Side-chain edits in a minibinder against a DUF4936 family protein

A phenylalanine on a strand near the target's C-terminus lies where two helices of the starting binder meet the site. The target is a DUF4936 family protein from Undibacterium, and the site is a set of strands bearing aromatic and other nonpolar side chains, bordered by charged residues and loops. The binder is a helical minibinder of 94 residues. Nothing here comes from an assay: the structures and all effects on binding are a model's predictions.

Target sequence: MDCYVYFKTPEEKSAAVIAEVALLQQRLHALCPELQQAGMALQRRPELKQGLITWMEIYHQVPDNFEALLRSALQHVDFPELQYAERHAEYFVDVVVCA

Starting design: SREEARRLARRILRSLIEKVRREFPDYNTEELERLVDSLNDEDLDAVAIILAELFRNPENLEKFESGDPDFLWFFHVAFKHKVRKALEARRARQ

Each trial edits the running best, initially the starting design, and is compared with it.

Trial 1 combines E23A and K63A and scores far below the running best. Binder E23, in helix 1, has no steady contact with the target, while K63, in helix 4, hydrogen bonds to target Y6. The variant cannot be placed on the target with confidence. Alanine cannot make that hydrogen bond, which is a plausible cause, but the effects of the two edits are not separated. Neither is kept.

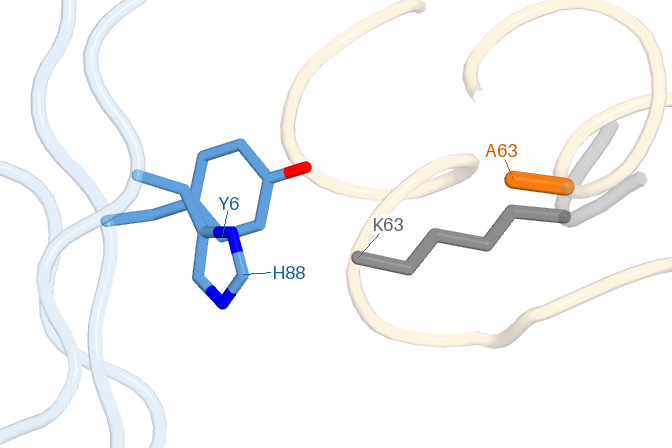
K63A beside target Y6 and H88, with the old side chain in gray, the new one in orange and target residues in blue. Here and below, any dashes link polar atoms that lie close in one sampled model; the text follows the consensus of the predictions, so the two can differ.

Trial 2, I50L with A86I, leaves the modelled interaction about the same. In binder helix 3, I50 rests against target F92 and V93, and the leucine meets V93 and V95 instead. In helix 5, A86 lies against target V95, whereas the isoleucine only grazes V97. The pair seems to trade one set of nonpolar contacts for a comparable one, and it is not carried forward.

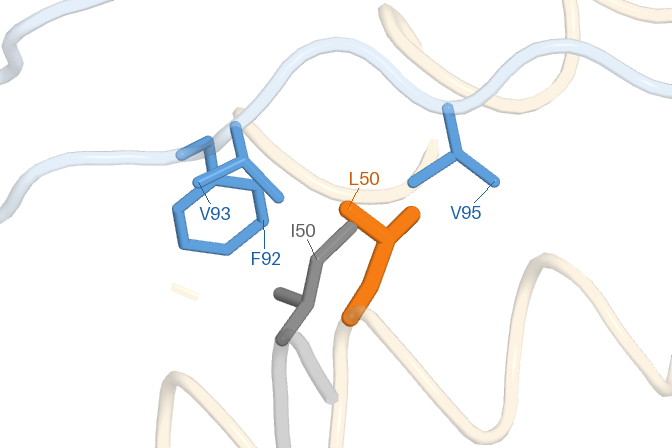
I50L with target F92, V93 and V95.

Trial 3 makes W73Y, a predicted loss. Binder W73, in helix 5, spreads across target Q43, R44, R45, T54, W55 and M56. With tyrosine there, no reliable pose emerges. Tyrosine is still aromatic, but its single ring probably covers this broad patch less well than the fused rings of tryptophan. W73 stays.

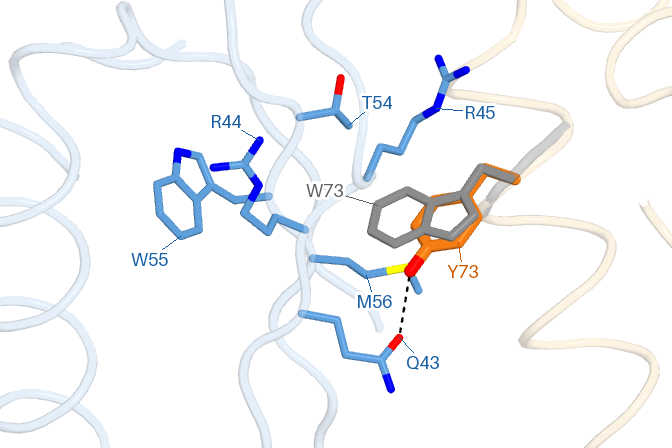
W73Y with target Q43, R44, R45, T54, W55 and M56.

Trial 4 pairs D70Q with R90Y, and the modelled interaction gets much weaker. Both positions are in binder helix 5. R90 has no steady partner on the target, but D70 forms salt bridges with target K8 and R45, hydrogen bonds to T54, and sits closely against K8 and T54. The variant's placement is uncertain. Glutamine is longer and neutral, so lost charge pairing is a likely explanation, though R90Y may contribute. Both edits are dropped.

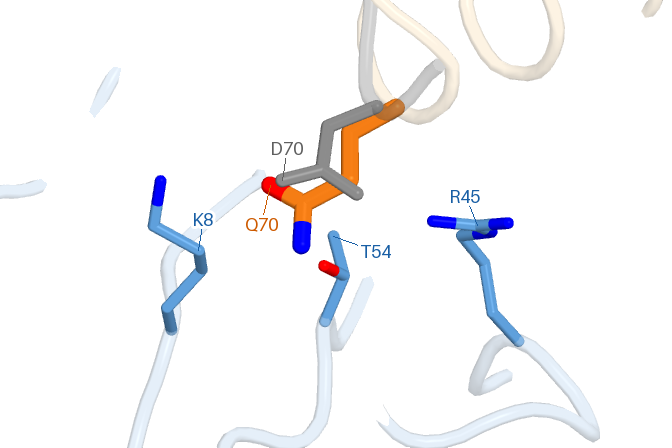
D70Q with target K8, R45 and T54, the variant laid onto the earlier design's pose.

Trial 5, W73Q with K82I, scores below the running best. It removes the binder's tryptophan ring along with K82 of helix 5, which forms salt bridges with target D2 and D94 and lies along F92 and V95. The model settles on no dependable arrangement for this variant. Glutamine lacks a broad aromatic face and isoleucine cannot pair with acids, so either edit could account for the result, and neither is retained.

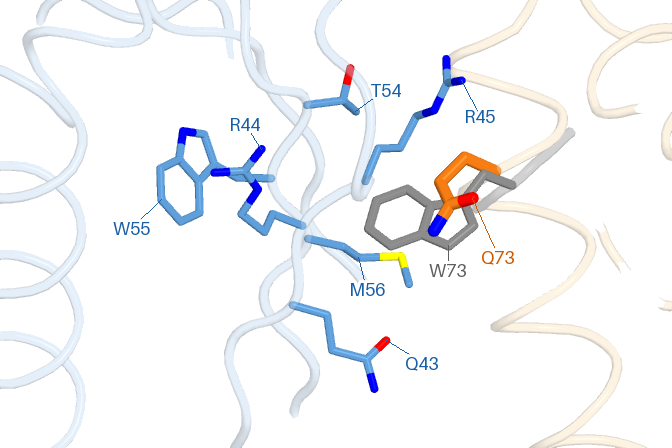
W73Q with target Q43, R44, R45, T54, W55 and M56.

Trial 6 makes D70A alone and brings a large predicted loss. Alanine has no way to reproduce the aspartate's salt bridges to target K8 and R45 or its hydrogen bond to T54, and the binder's position becomes uncertain. This time the effect belongs to binder position 70, which suggests that a carboxylate is well suited to this basic edge of the site. D70 remains.

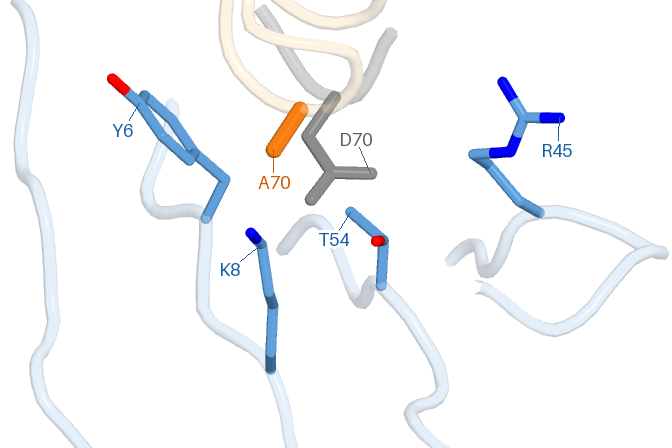
D70A with target Y6, K8, R45 and T54.

In trial 7, V77A, the modelled interaction gets weaker. Binder V77 sits one helical turn from W73, and both touch target M56. The alanine variant has no trustworthy pose to inspect, but removing the valine's two methyl groups may leave a gap over the methionine. The valine is kept.

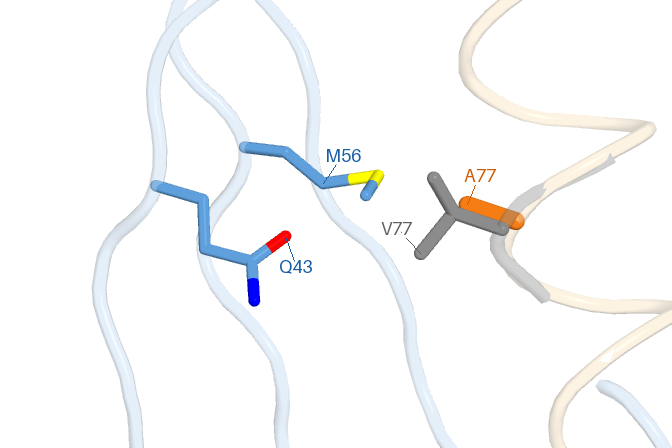
V77A with target Q43 and M56.

Trial 8, K63Y, scores below the running best. The binder's lysine hydrogen bonds to target Y6, and with tyrosine in its place the complex is not confidently predicted. Tyrosine can also donate a hydrogen bond, but its rigid, uncharged ring may be unable to put the donor where the flexible lysine does. That reading also fits trial 1, and K63 stays.

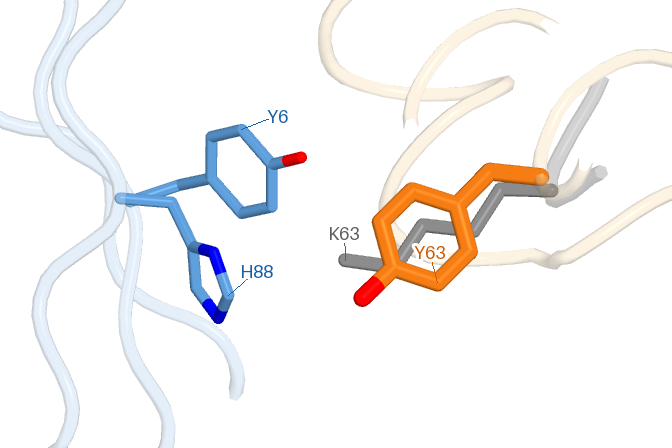
K63Y with target Y6 and H88.

Trial 9 joins L54R and A78Y, for a large predicted loss. Binder L54, in helix 3, lies against target E90, and A78, in helix 5, tucks against target Y4 and F92. No clear binding arrangement is found for the variant. A tyrosine may be too bulky for the space the alanine occupies, and arginine brings a charge close to a largely nonpolar patch, but their shares cannot be told apart. The starting design remains the running best.

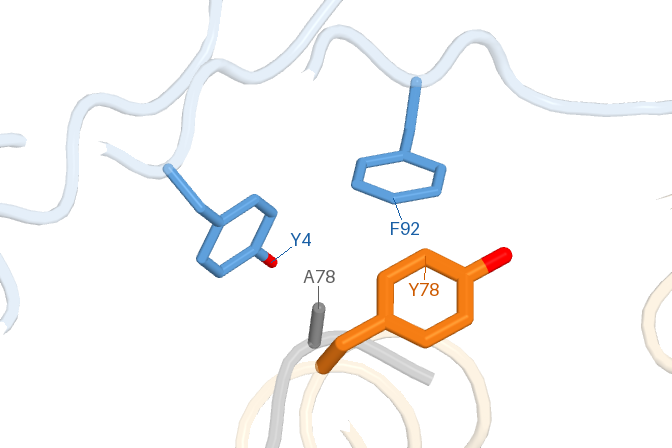
A78Y with target Y4 and F92.

Trial 10 makes F74M, and the modelled interaction gets much stronger. Binder position 74, in helix 5, faces the middle of the site, and both side chains touch the same target residues: Y4, Y6, M56, E90 and F92. The contacts alone therefore do not explain the gain. One inference is that flexible methionine fits among the target's rings more easily than a rigid phenylalanine does. F74M is carried forward.

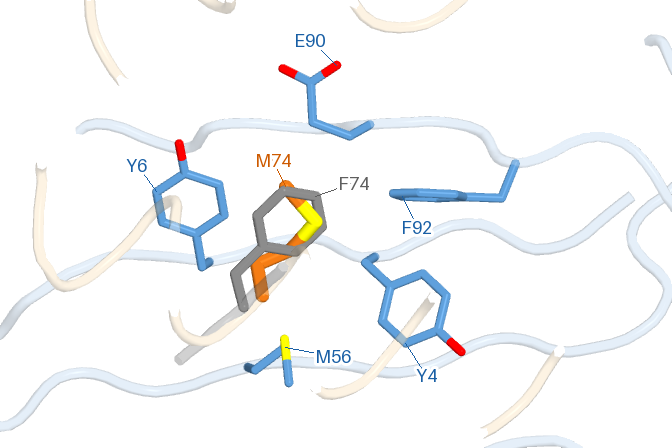
F74M with target Y4, Y6, M56, E90 and F92.

Trial 11, D43E with A86I, scores above the running best. In binder helix 3, D43 has no steady target contact, while the longer glutamate reaches V97 in the target's C-terminal loop. Binder position 86 only brushes V97 in this background, as alanine or as isoleucine, and binder I50 loses its contact with target F92. Better coverage of the loop may help, but this trial cannot credit either edit alone. Both enter the running best.

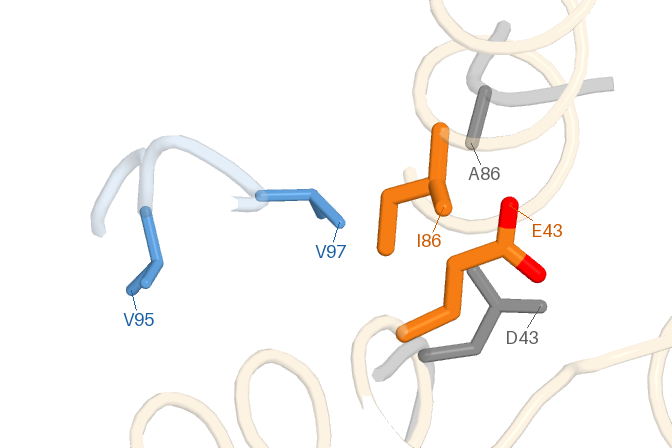
D43E and A86I with target V95 and V97.

Trial 12 makes F24D and scores about level with the running best. Binder F24, in a loop, leans on target R45. The aspartate forms a salt bridge with that arginine but also comes close to the like charge of target E47, and binder K63 loses a hydrogen bond to target H88. The new attraction may be offset by these costs. F24 is retained.

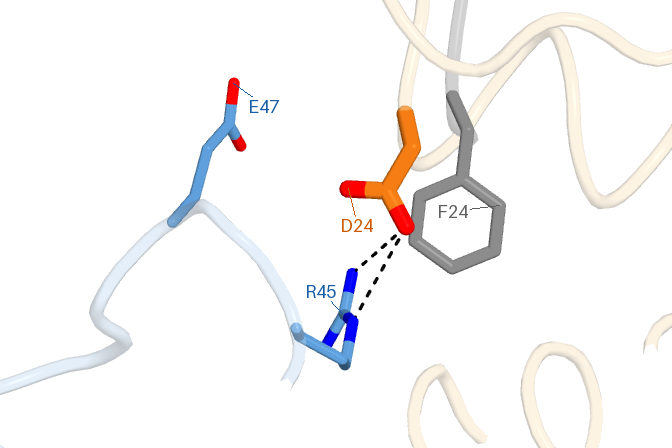
F24D with target R45 and E47.

Trial 13, F79M, is a predicted gain. Binder position 79, in helix 5, touches target F92 before and after. Elsewhere, binder F24 gains contact with target E47, and binder D70 settles against target K8 while losing its salt bridge to R45. Methionine may let the helix seat a little differently, although the local contact gives no clear reason for the gain. F79M joins the running best.

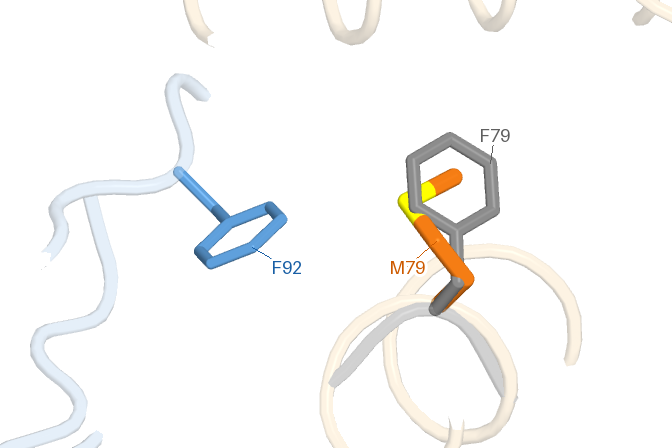
F79M with target F92.

With L54V in trial 14, the modelled interaction is essentially unchanged. In the running best, binder L54 rests on target F92, and the shorter valine does too. The extra length of leucine appears unnecessary for that contact. The edit is not taken up.

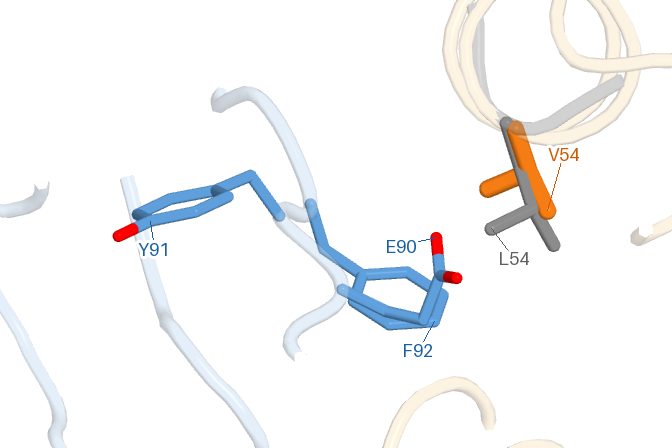
L54V with target E90, Y91 and F92.

Trial 15 combines P69D and K82H and scores below the running best. Binder P69, early in helix 5, touches target K49, while the aspartate lies against R45 and forms salt bridges with R45 and K49. Binder K82 pairs with target D2 and D94 and hydrogen bonds to the backbone of F92 and V93. Histidine keeps the lysine's packing against F92 and both touches and hydrogen bonds to D2, but gives up those salt bridges and backbone bonds.

Elsewhere, binder D70 and K85 gain salt bridges to target R45 and D94 respectively, binder E23 loses one to target K49, and the packing of F24 on target E47 and of D70 on target K8 disappears. The shorter, mostly neutral histidine may be a poor substitute for lysine, though P69D is not ruled out as a cause. New salt bridges evidently do not guarantee a predicted gain, and both edits are left behind.

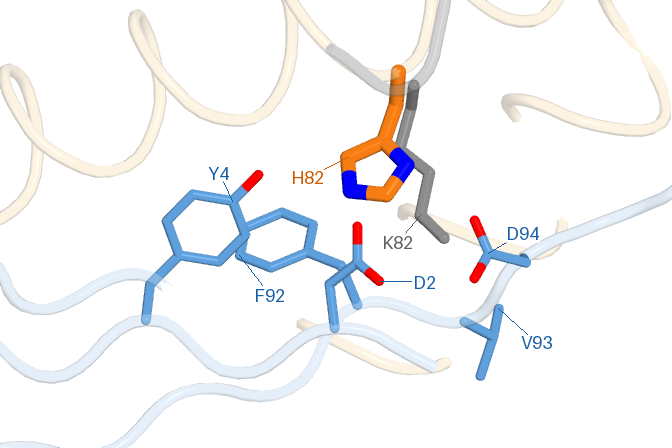
K82H with target D2, Y4, F92, V93 and D94.

Trial 16, E43D, makes no appreciable predicted difference. Returning binder position 43 to aspartate removes its contact with target V97, while binder I50 picks up target V95. The glutamate's contact thus seems dispensable in this background, which cautions against crediting the gain in trial 11 to D43E alone. The running best keeps E43.

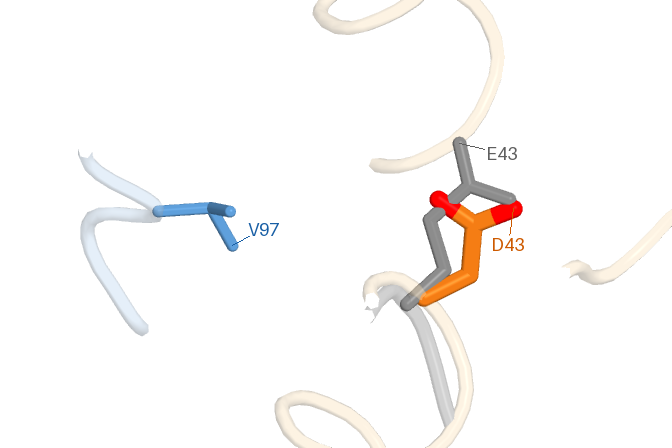
E43D with target V97.

Trial 17 makes L54F and scores on a par with the running best. The binder's leucine touches target F92, and the phenylalanine extends to E90 as well. Binder I50 gains contact with target V95, and binder D70 no longer packs against target K8. Together with L54V, this suggests that position 54 accepts nonpolar side chains of quite different sizes. L54 stays.

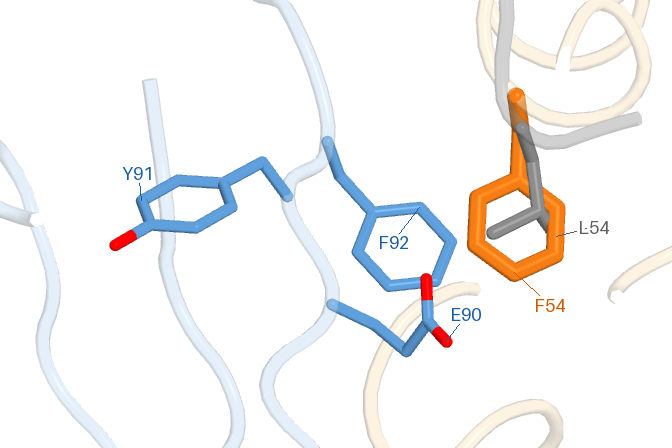
L54F with target E90, Y91 and F92.

The overall best is the design from trial 13, carrying D43E, F74M, F79M and A86I. It scores far above the starting design, and its interface is predicted with confidence.

Final design: SREEARRLARRILRSLIEKVRREFPDYNTEELERLVDSLNDEELDAVAIILAELFRNPENLEKFESGDPDFLWMFHVAMKHKVRKILEARRARQ

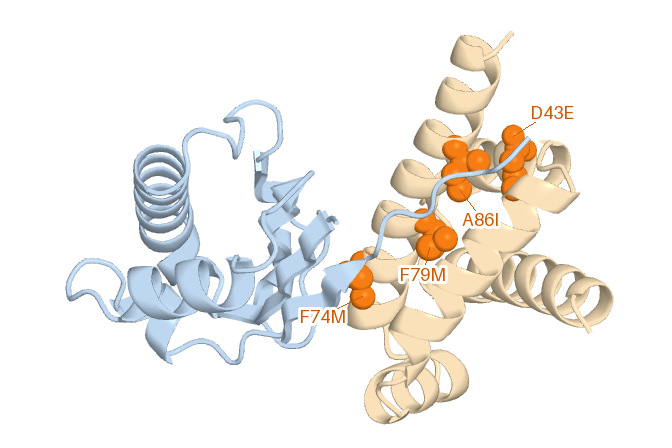
The whole final complex, with the target in pale blue, the binder in pale orange and the side chains that differ from the start as orange spheres.

Against this target, the predictions favor a helix laid across the strands, with nonpolar side chains in the middle and a matching charge on either side. In the binder's helix 5, that means a broad tryptophan at 73 over target Q43 to R45 and T54 to M56, and valine in preference to alanine at 77 against target M56. Methionine is favored over phenylalanine at 79, beside target F92, and especially at 74, among target Y4, Y6, M56 and F92. Around this core, the predictions favor aspartate at 70 for target K8 and T54, and lysine at 63 in helix 4 for target Y6 and H88. A small residue at 78 and a lysine at 82, facing target D2 and D94, also appear preferable, although the evidence for both comes from paired edits.

The binder's periphery looks more tolerant: position 54 takes valine, leucine or phenylalanine, 43 takes either acid, and 24 takes phenylalanine or aspartate with little predicted change. The changes to avoid, as modelled, are removing the acid at 70, shrinking 73 or 77, replacing the lysine at 63 and, less certainly, adding bulk at 78 or giving up the lysine at 82.